User: Which surface does this minibinder cover on its target, a bacterial DUF7716 domain-containing protein?

Target: MEEPELRKKYTLPEIIEIAIENKGNFNDVCLYTKNYTTFATVELVCYLDHYPKIKDDDTEVYPGFVVENSLELFFYGQQFEDVIASIENQNKEASIDDYIKALNFYFENDAFIIKNLR

Starting binder: STITAYRIRRADAPPKPPPPPKDEPGLYIVEFEDEDGKTFVLEIDGSYREIREAIFEAIKELQ

Structure prediction before any mutation:
């Protein structure tokens, strides 16, 4: 069983494969990235770390690693898993590119894509 | 028309909430979107997981 590690460097395909194999392991983590500028690709580097903490004045405090490395929140782990599950349900043989397209669609539209992904 | 996207949200949710808890019962809004951007809205009472699974089954019938 491949378990995702906090603060480890992953490519987006690697983290997608982990999510397919390890359902539920992303409930308490977020995906963070350094180089997201327009859309995600197979080369996007992701890190996992904890959710930000919300202080009494609604200030968000990100994990030290995230701040120190100037990372940005890419996905909440639950949202990421929901996108993966939706595509897997539509096509058990979906390619990594299909999952990446769906992640970009969700990021841009707050919606889950439906289409013939083959 | 062909349905090309969907969204699920709680009917009573405030804007931009924290990540939702898993499988919480309540009233949900499900929006489907077609290829022209037209939306179709349903109100469904249930848990998040039950509603998602129903959508998963419905999508399989479209394919």
């Amino acid at each position: 069983m491949e378990e995702p590690e906090l603060r480890k460097k992953y490519t987006l395909p690697e983290i997608i494969e982990i999510a397919i194999e390890n359902k539920g392991n992303f409930n308490d983590v977020c995906l963070y990235t350094k180089n997201y500028t327009t859309f995600a690709t197979v080369e996007l580097v992701c890190y996992l770390d904890h959710y930000p903490k919300i202080k009494d004045d609604d200030t968000e405090v990100y994990p030290g690693f995230v701040v120190e490395n100037s990372l940005e929140l890419f996905f909440y782990g639950q949202q990421f898993e929901d996108v993966i599950a939706s595509i897997e349900n539509q096509n058990k043989e979906a390619s990594i590119d299909d999952y990446i397209k769906a992640l970009n669609f969700y990021f841009e539209n707050d919606a889950f894509i439906i289409k013939n992904l083959r | 028309s062909t349905i090309t996207a969907y969204r699920i949200r709680r009917a009573d949710a405030p804007p931009k909430p924290p990540p939702p808890p898993k499988d919480e019962p309540g009233l949900y809004i499900v929006e489907f979107e077609d290829e022209d951007g037209k939306t179709f809205v349903l109100e469904i009472d249930g848990s998040y997981r039950e509603i998602r699974e129903a959508i998963f089954e419905a999508i399989k019938e479209l394919q």

Reply: It covers parts of two helices and a loop near the target's C-terminus, using its own first strand, a proline-rich loop and a helix. All structures and outcomes here are computed, and none is confirmed by experiment.

User: The first step changes the binder's Lys16 to Arg. What happens?

Reply: The replacement is predicted to strengthen binding. Lys16, in the loop, has no lasting target contact, whereas Arg forms a salt bridge with the target's Asp110, perhaps helped by its broader charged group. Nearby binder prolines also gain contacts with the target's Tyr76, Gln78 and Gln79. This becomes the working design.

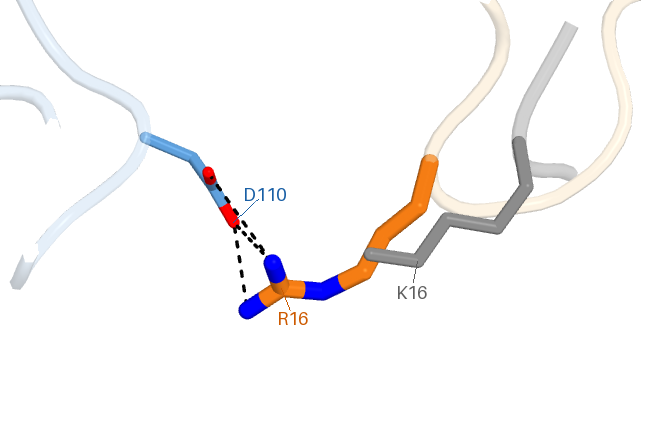
Lys16 to Arg by the target's Asp110, with the old side chain gray, the new one orange and target residues blue. Here and below, any dashes link polar atoms that lie close in one sampled model; the description keeps to bonds found in a majority of the models.

User: What about Tyr48 to Leu, Phe56 to Met and Leu62 to Glu, all in the binder's helix?

Reply: The predicted effect is strongly negative, and the binder has no reliable placement. Leu cannot make Tyr48's hydrogen bond to the target's Asp82, and Met lacks the ring that Phe56 lays against the target's Ala85, Ser86 and Asn89. No single replacement can be blamed, and all are dropped.

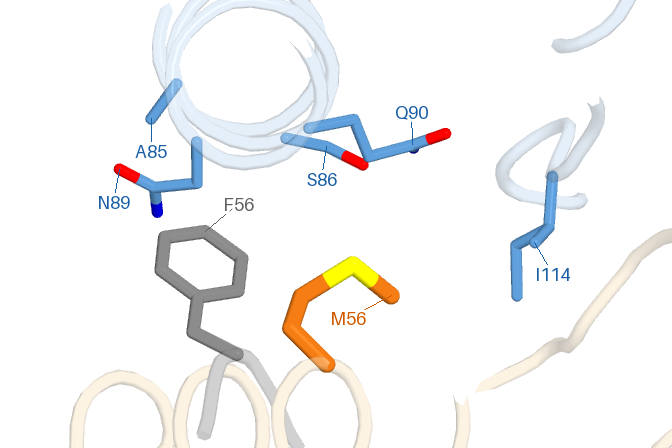
Phe56 to Met, with the target's Ala85, Ser86, Asn89, Gln90 and Ile114.

User: And Arg7 to Gln, in the first strand?

Reply: This is predicted to weaken binding greatly, leaving the pose uncertain. Arg7 hydrogen-bonds to the backbone of the target's Asn109 and Asp110 and rests against Ala111. Shorter, uncharged Gln probably cannot serve that acidic turn as well, so Arg stays.

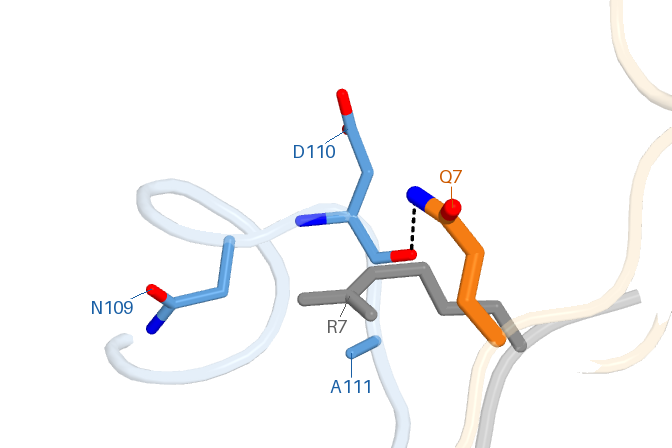
Arg7 to Gln beside the target's Asn109, Asp110 and Ala111.

User: How does the binder's Ile51 to Val fare?

Reply: Predicted binding is essentially unchanged. Neither side chain at this helix position holds a contact with the target. The binder's Arg16 loses its salt bridge, at no evident cost. The working design keeps Ile.

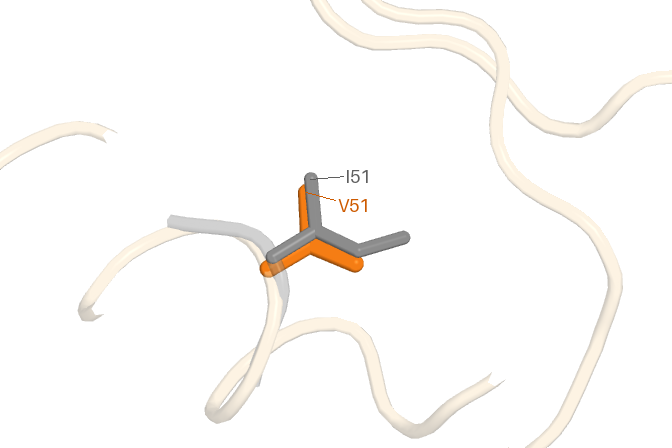
Ile51 to Val, with no target residue near enough to draw.

User: What does Phe56 to Asp do?

Reply: The modelled interface deteriorates sharply. Asp hydrogen-bonds to the target's Ser86 and touches Gln90, but gives up the packing on Ala85 and Asn89. The binder's Tyr6, Arg7 and Arg16 each lose a polar contact, despite gains elsewhere. A small charged group seems a poor substitute for a ring lying on a helix, and Phe remains.

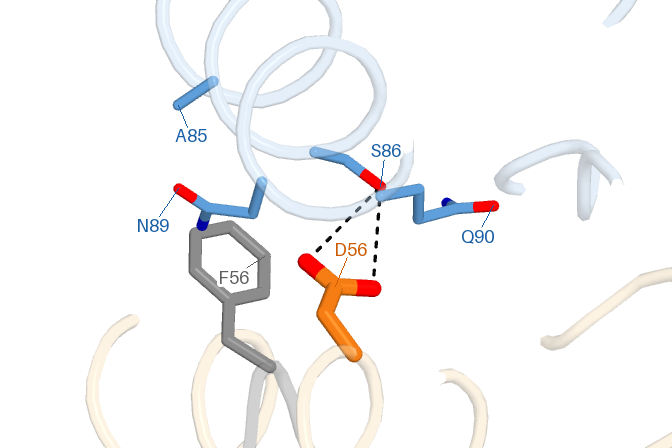
Phe56 to Asp against the target's Ala85, Ser86, Asn89 and Gln90.

User: Back on the strand, what about Tyr6 to Lys?

Reply: It is computed to be highly unfavorable, with no dependable pose. Tyr6 pairs its backbone with the target's Phe112, packs against Phe112 and Ile114, and hydrogen-bonds to Ser86. Flexible, charged Lys likely fits this largely hydrophobic spot poorly, so Tyr is retained.

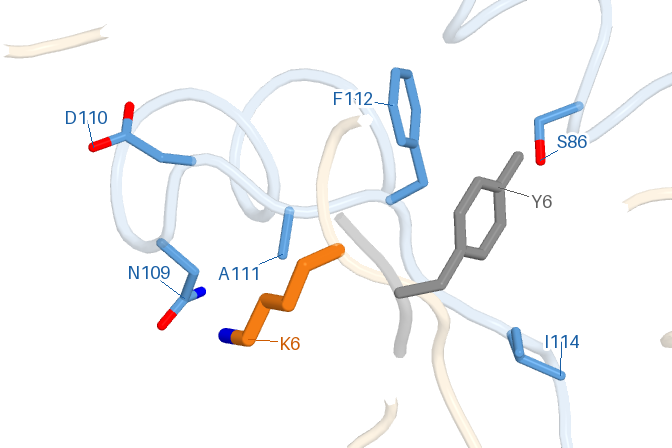
Tyr6 to Lys, overlaid on the earlier pose, with target residues including Ser86, Phe112 and Ile114.

User: Suppose the step combines Thr4 to Ile, Ala5 to Lys and Arg16 to Lys.

Reply: Together they are predicted to diminish binding. Ile4 preserves the backbone hydrogen bond to the target's Ile114, and Lys5 adds contact with Ala111 while still touching Phe105. Lys16, however, loses the target's Asp110, and the binder's Pro19 loses contacts too. Undoing the first step plausibly contributes, though it is not isolated here. None is kept.

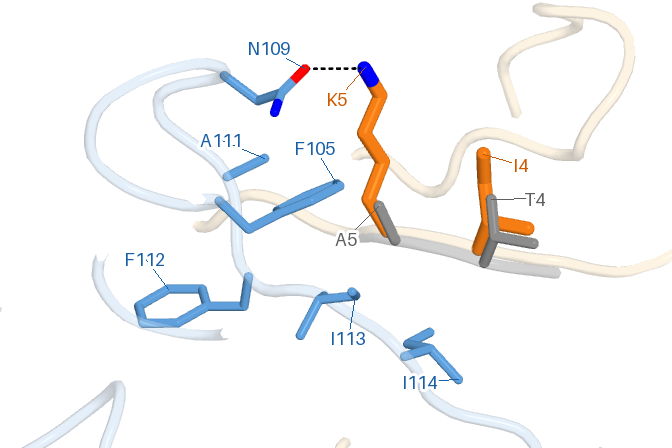
Thr4 to Ile and Ala5 to Lys, near target residues including Phe105, Ala111 and Ile114.

User: And Tyr6 to Lys with Pro18 to Leu and Tyr48 to Leu?

Reply: The predicted effect is severely negative, and no trustworthy pose emerges. Pro18 normally lies against the target's Tyr76, and Tyr48 bonds to its Asp82. Since Lys6 alone does comparable damage, this discarded step says little about either Leu.

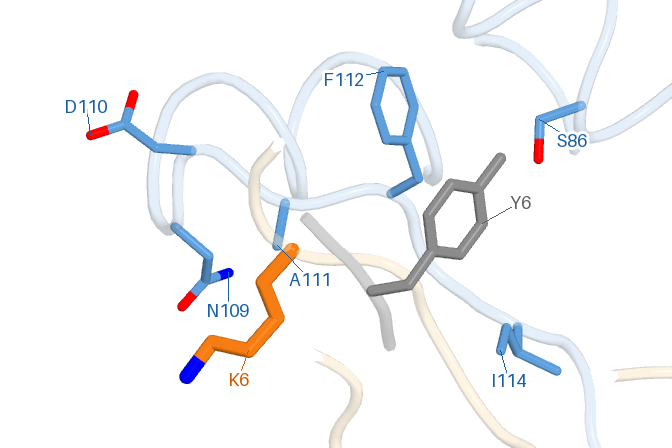
Tyr6 to Lys, superimposed on the earlier pose, near target residues including Ser86, Phe112 and Ile114.

User: What about Thr4 to Lys by itself?

Reply: The modelled interface is about as good as before. Both residues hydrogen-bond to the target's Ile114 through the backbone, which probably explains why the side chain matters little. Thr stays.

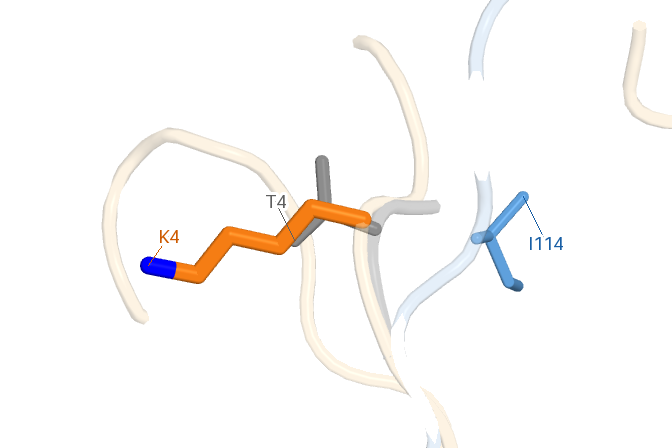
Thr4 to Lys next to the target's Ile114.

User: In the loop, how does Pro19 to Ile turn out?

Reply: It is predicted to boost binding. Pro19 touches the target's Tyr76, Gln78 and Gln79, while Ile packs against the target's Tyr51 instead, where a branched hydrophobic side chain may suit the aromatic ring. The binder's Arg52 also gains contacts with the target's Asp82, although Lys60 loses touch with Asn89. Ile19 joins the working design.

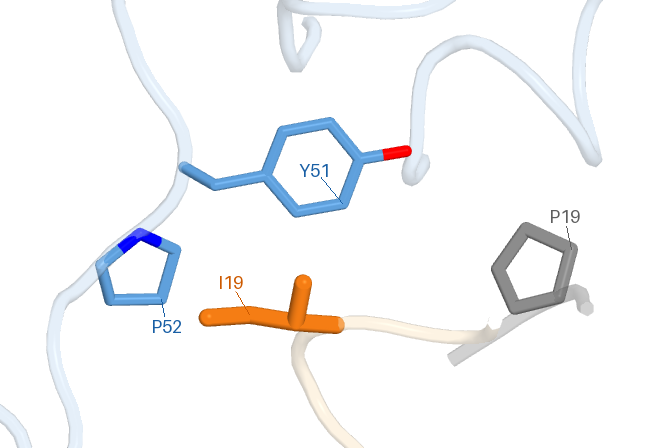
Pro19 to Ile by the target's Tyr51 and Pro52, with the old binder overlaid on the new pose.

User: Further along the loop, what about Lys22 to Gln?

Reply: The predicted effect is neutral. Lys only grazes the target's Asn27 and Gln78. Gln settles against Gln78 without apparent benefit, and is not adopted in this step.

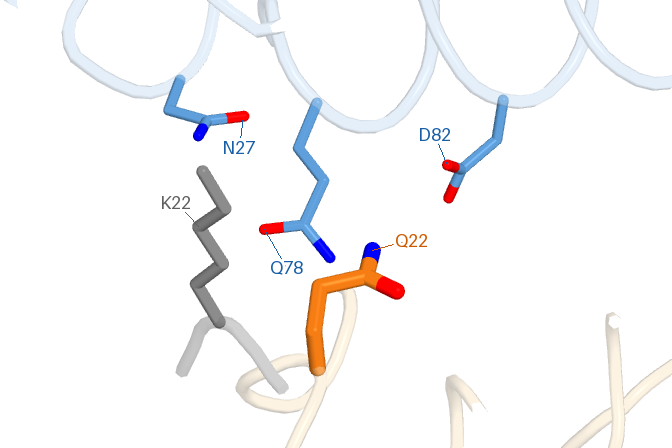
Lys22 to Gln, with the target's Asn27, Gln78 and Asp82.

User: What if Ile3 to Pro and Pro20 to Leu accompany Lys22 to Gln?

Reply: The modelled interface improves. Pro3 packs against the target's Ile114, which Ile3 only brushes. Leu20 makes a backbone hydrogen bond to the target's Gln78, possibly because replacing proline frees an amide and loosens the loop. The binder's Arg16, Pro17 and Pro18 gain contacts with Asp110, Gln79 and Tyr51, respectively.

Gln22 hardly touches the target and is neutral alone, so the other two are likelier contributors, though neither is isolated. All three enter the working design.

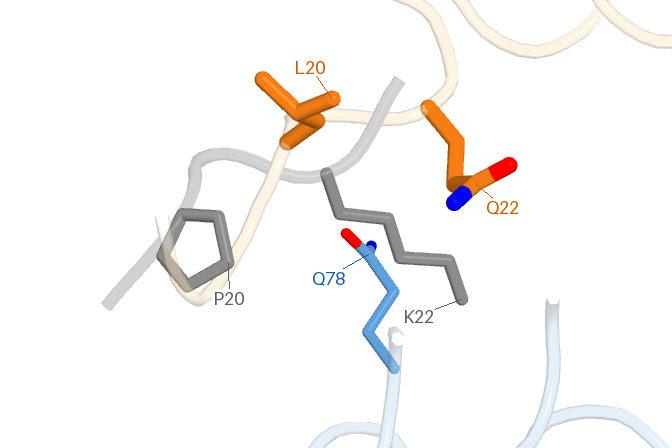
Pro20 to Leu and Lys22 to Gln near the target's Gln78, with the old binder overlaid on the new pose.

User: How about Ala5 to Leu?

Reply: That is computed to be unfavorable. Leu keeps Ala's contact with the target's Phe105 and adds Ala111, but the contacts just gained by binder residues 16 to 18 disappear. Extra bulk on the strand may displace the loop, so Ala is kept.

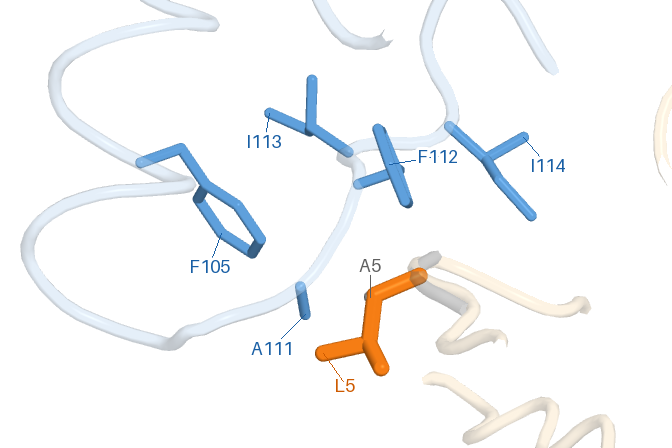
Ala5 to Leu, with target residues including Phe105 and Ala111.

User: What comes of Pro17 to Glu, Phe32 to Tyr and Tyr48 to His?

Reply: The trio is predicted to weaken binding drastically, and the binder's position becomes unclear. In the working design, Pro17's backbone bonds to the target's Gln79, Phe32 in the second strand packs against Ile114, and Tyr48 bonds to Asp82. Shorter His might miss Asp82, or the added polarity elsewhere might hurt. The causes cannot be separated, and none carries forward.

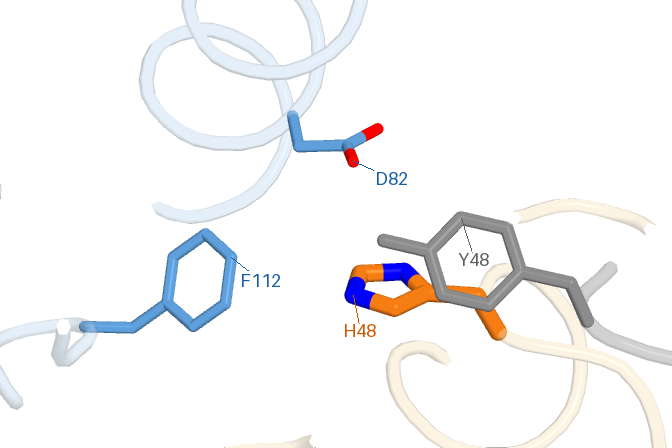
Tyr48 to His beside the target's Asp82 and Phe112.

User: And Thr4 to Val?

Reply: Predicted binding holds level. Val swaps a hydroxyl for a methyl and, like Lys and Ile here, keeps the backbone bond to the target's Ile114. Thr remains.

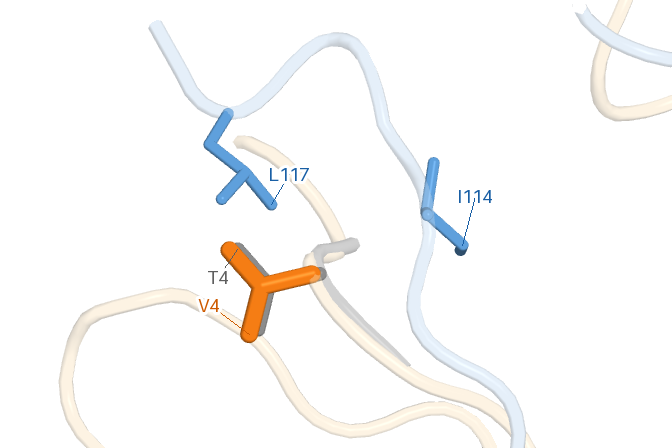
Thr4 to Val near the target's Ile114 and Leu117.

User: What about Tyr6 to Glu, Arg7 to Lys and Arg52 to Met?

Reply: The modelled interface deteriorates badly, with no credible pose. Glu removes the ring that meets the target's Phe112 and Ile114, Lys offers fewer hydrogen-bond donors to the turn at Asn109, and Met cannot form Arg52's salt bridge with Asp82. Any of these could matter, and all are set aside.

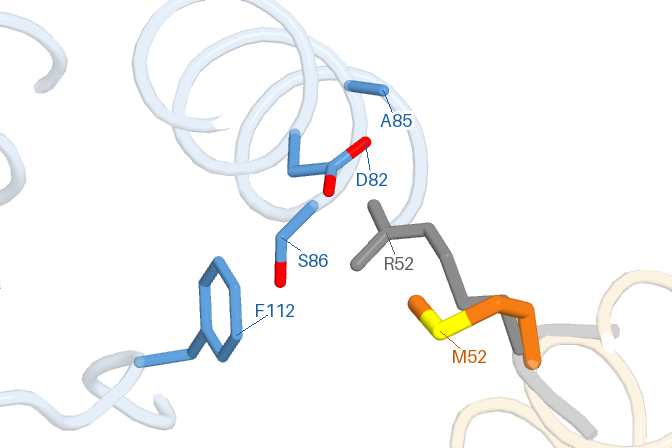
Arg52 to Met, overlaid on the earlier pose, with the target's Asp82, Ala85, Ser86 and Phe112.

User: What does Phe56 to Tyr do?

Reply: The predicted effect is negligible. Tyr still lies on the target's Ser86 and Asn89, though no longer on Ala85. Set against Asp at this position, that suggests the ring is what counts. Phe stays.

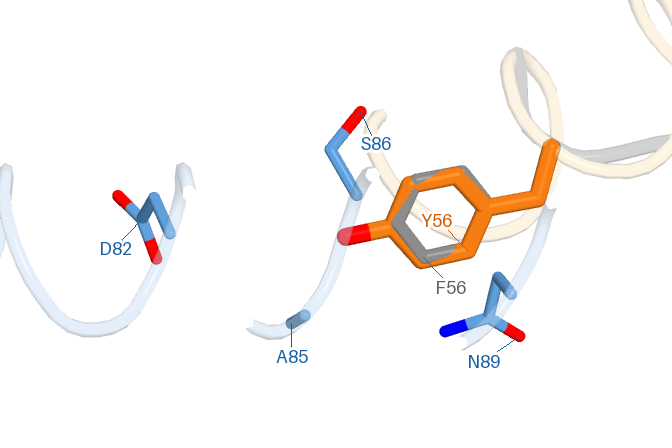
Phe56 to Tyr, with the target's Asp82, Ala85, Ser86 and Asn89.

User: Which design is best overall?

Reply: It is the working design carrying Ile3 to Pro, Lys16 to Arg, Pro19 to Ile, Pro20 to Leu and Lys22 to Gln. Its modelled pose is confident, and it is predicted to bind much more strongly than the starting binder.

Final binder: STPTAYRIRRADAPPRPPILPQDEPGLYIVEFEDEDGKTFVLEIDGSYREIREAIFEAIKELQ

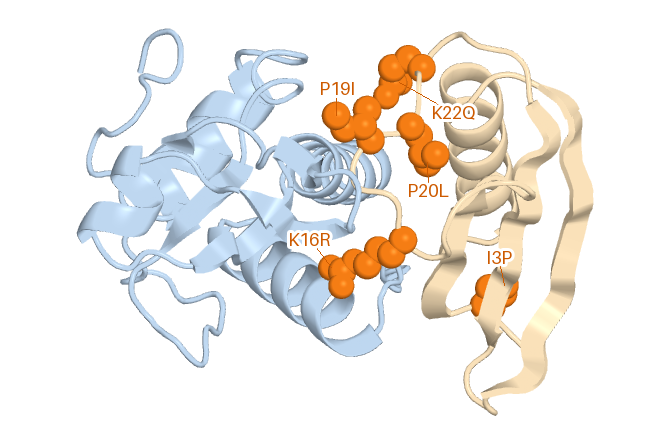
The whole final complex, with the target pale blue, the binder pale orange and changed side chains as orange spheres.

User: So what does this target want from a binder?

Reply: The predictions favor a strand that pairs with the target's Phe112 and Ile114. Binder position 4 tolerates varied side chains, while 5 does best with small Ala, 6 with aromatic Tyr and 7 with Arg.

On the binder's helix, they favor Phe or Tyr at 56, against the target's Ser86 and Asn89. Tyr48 and Arg52 engage the target's Asp82 and look worth keeping, although they change only in combinations.

The predicted gains come from the binder's loops: Arg16 near the target's Asp110, hydrophobic Ile19 on its Tyr51, and the combination containing Pro3 and Leu20. The predictions argue against Lys at 6, Gln at 7, Asp at 56 and added bulk at 5, even when a replacement makes a new contact of its own.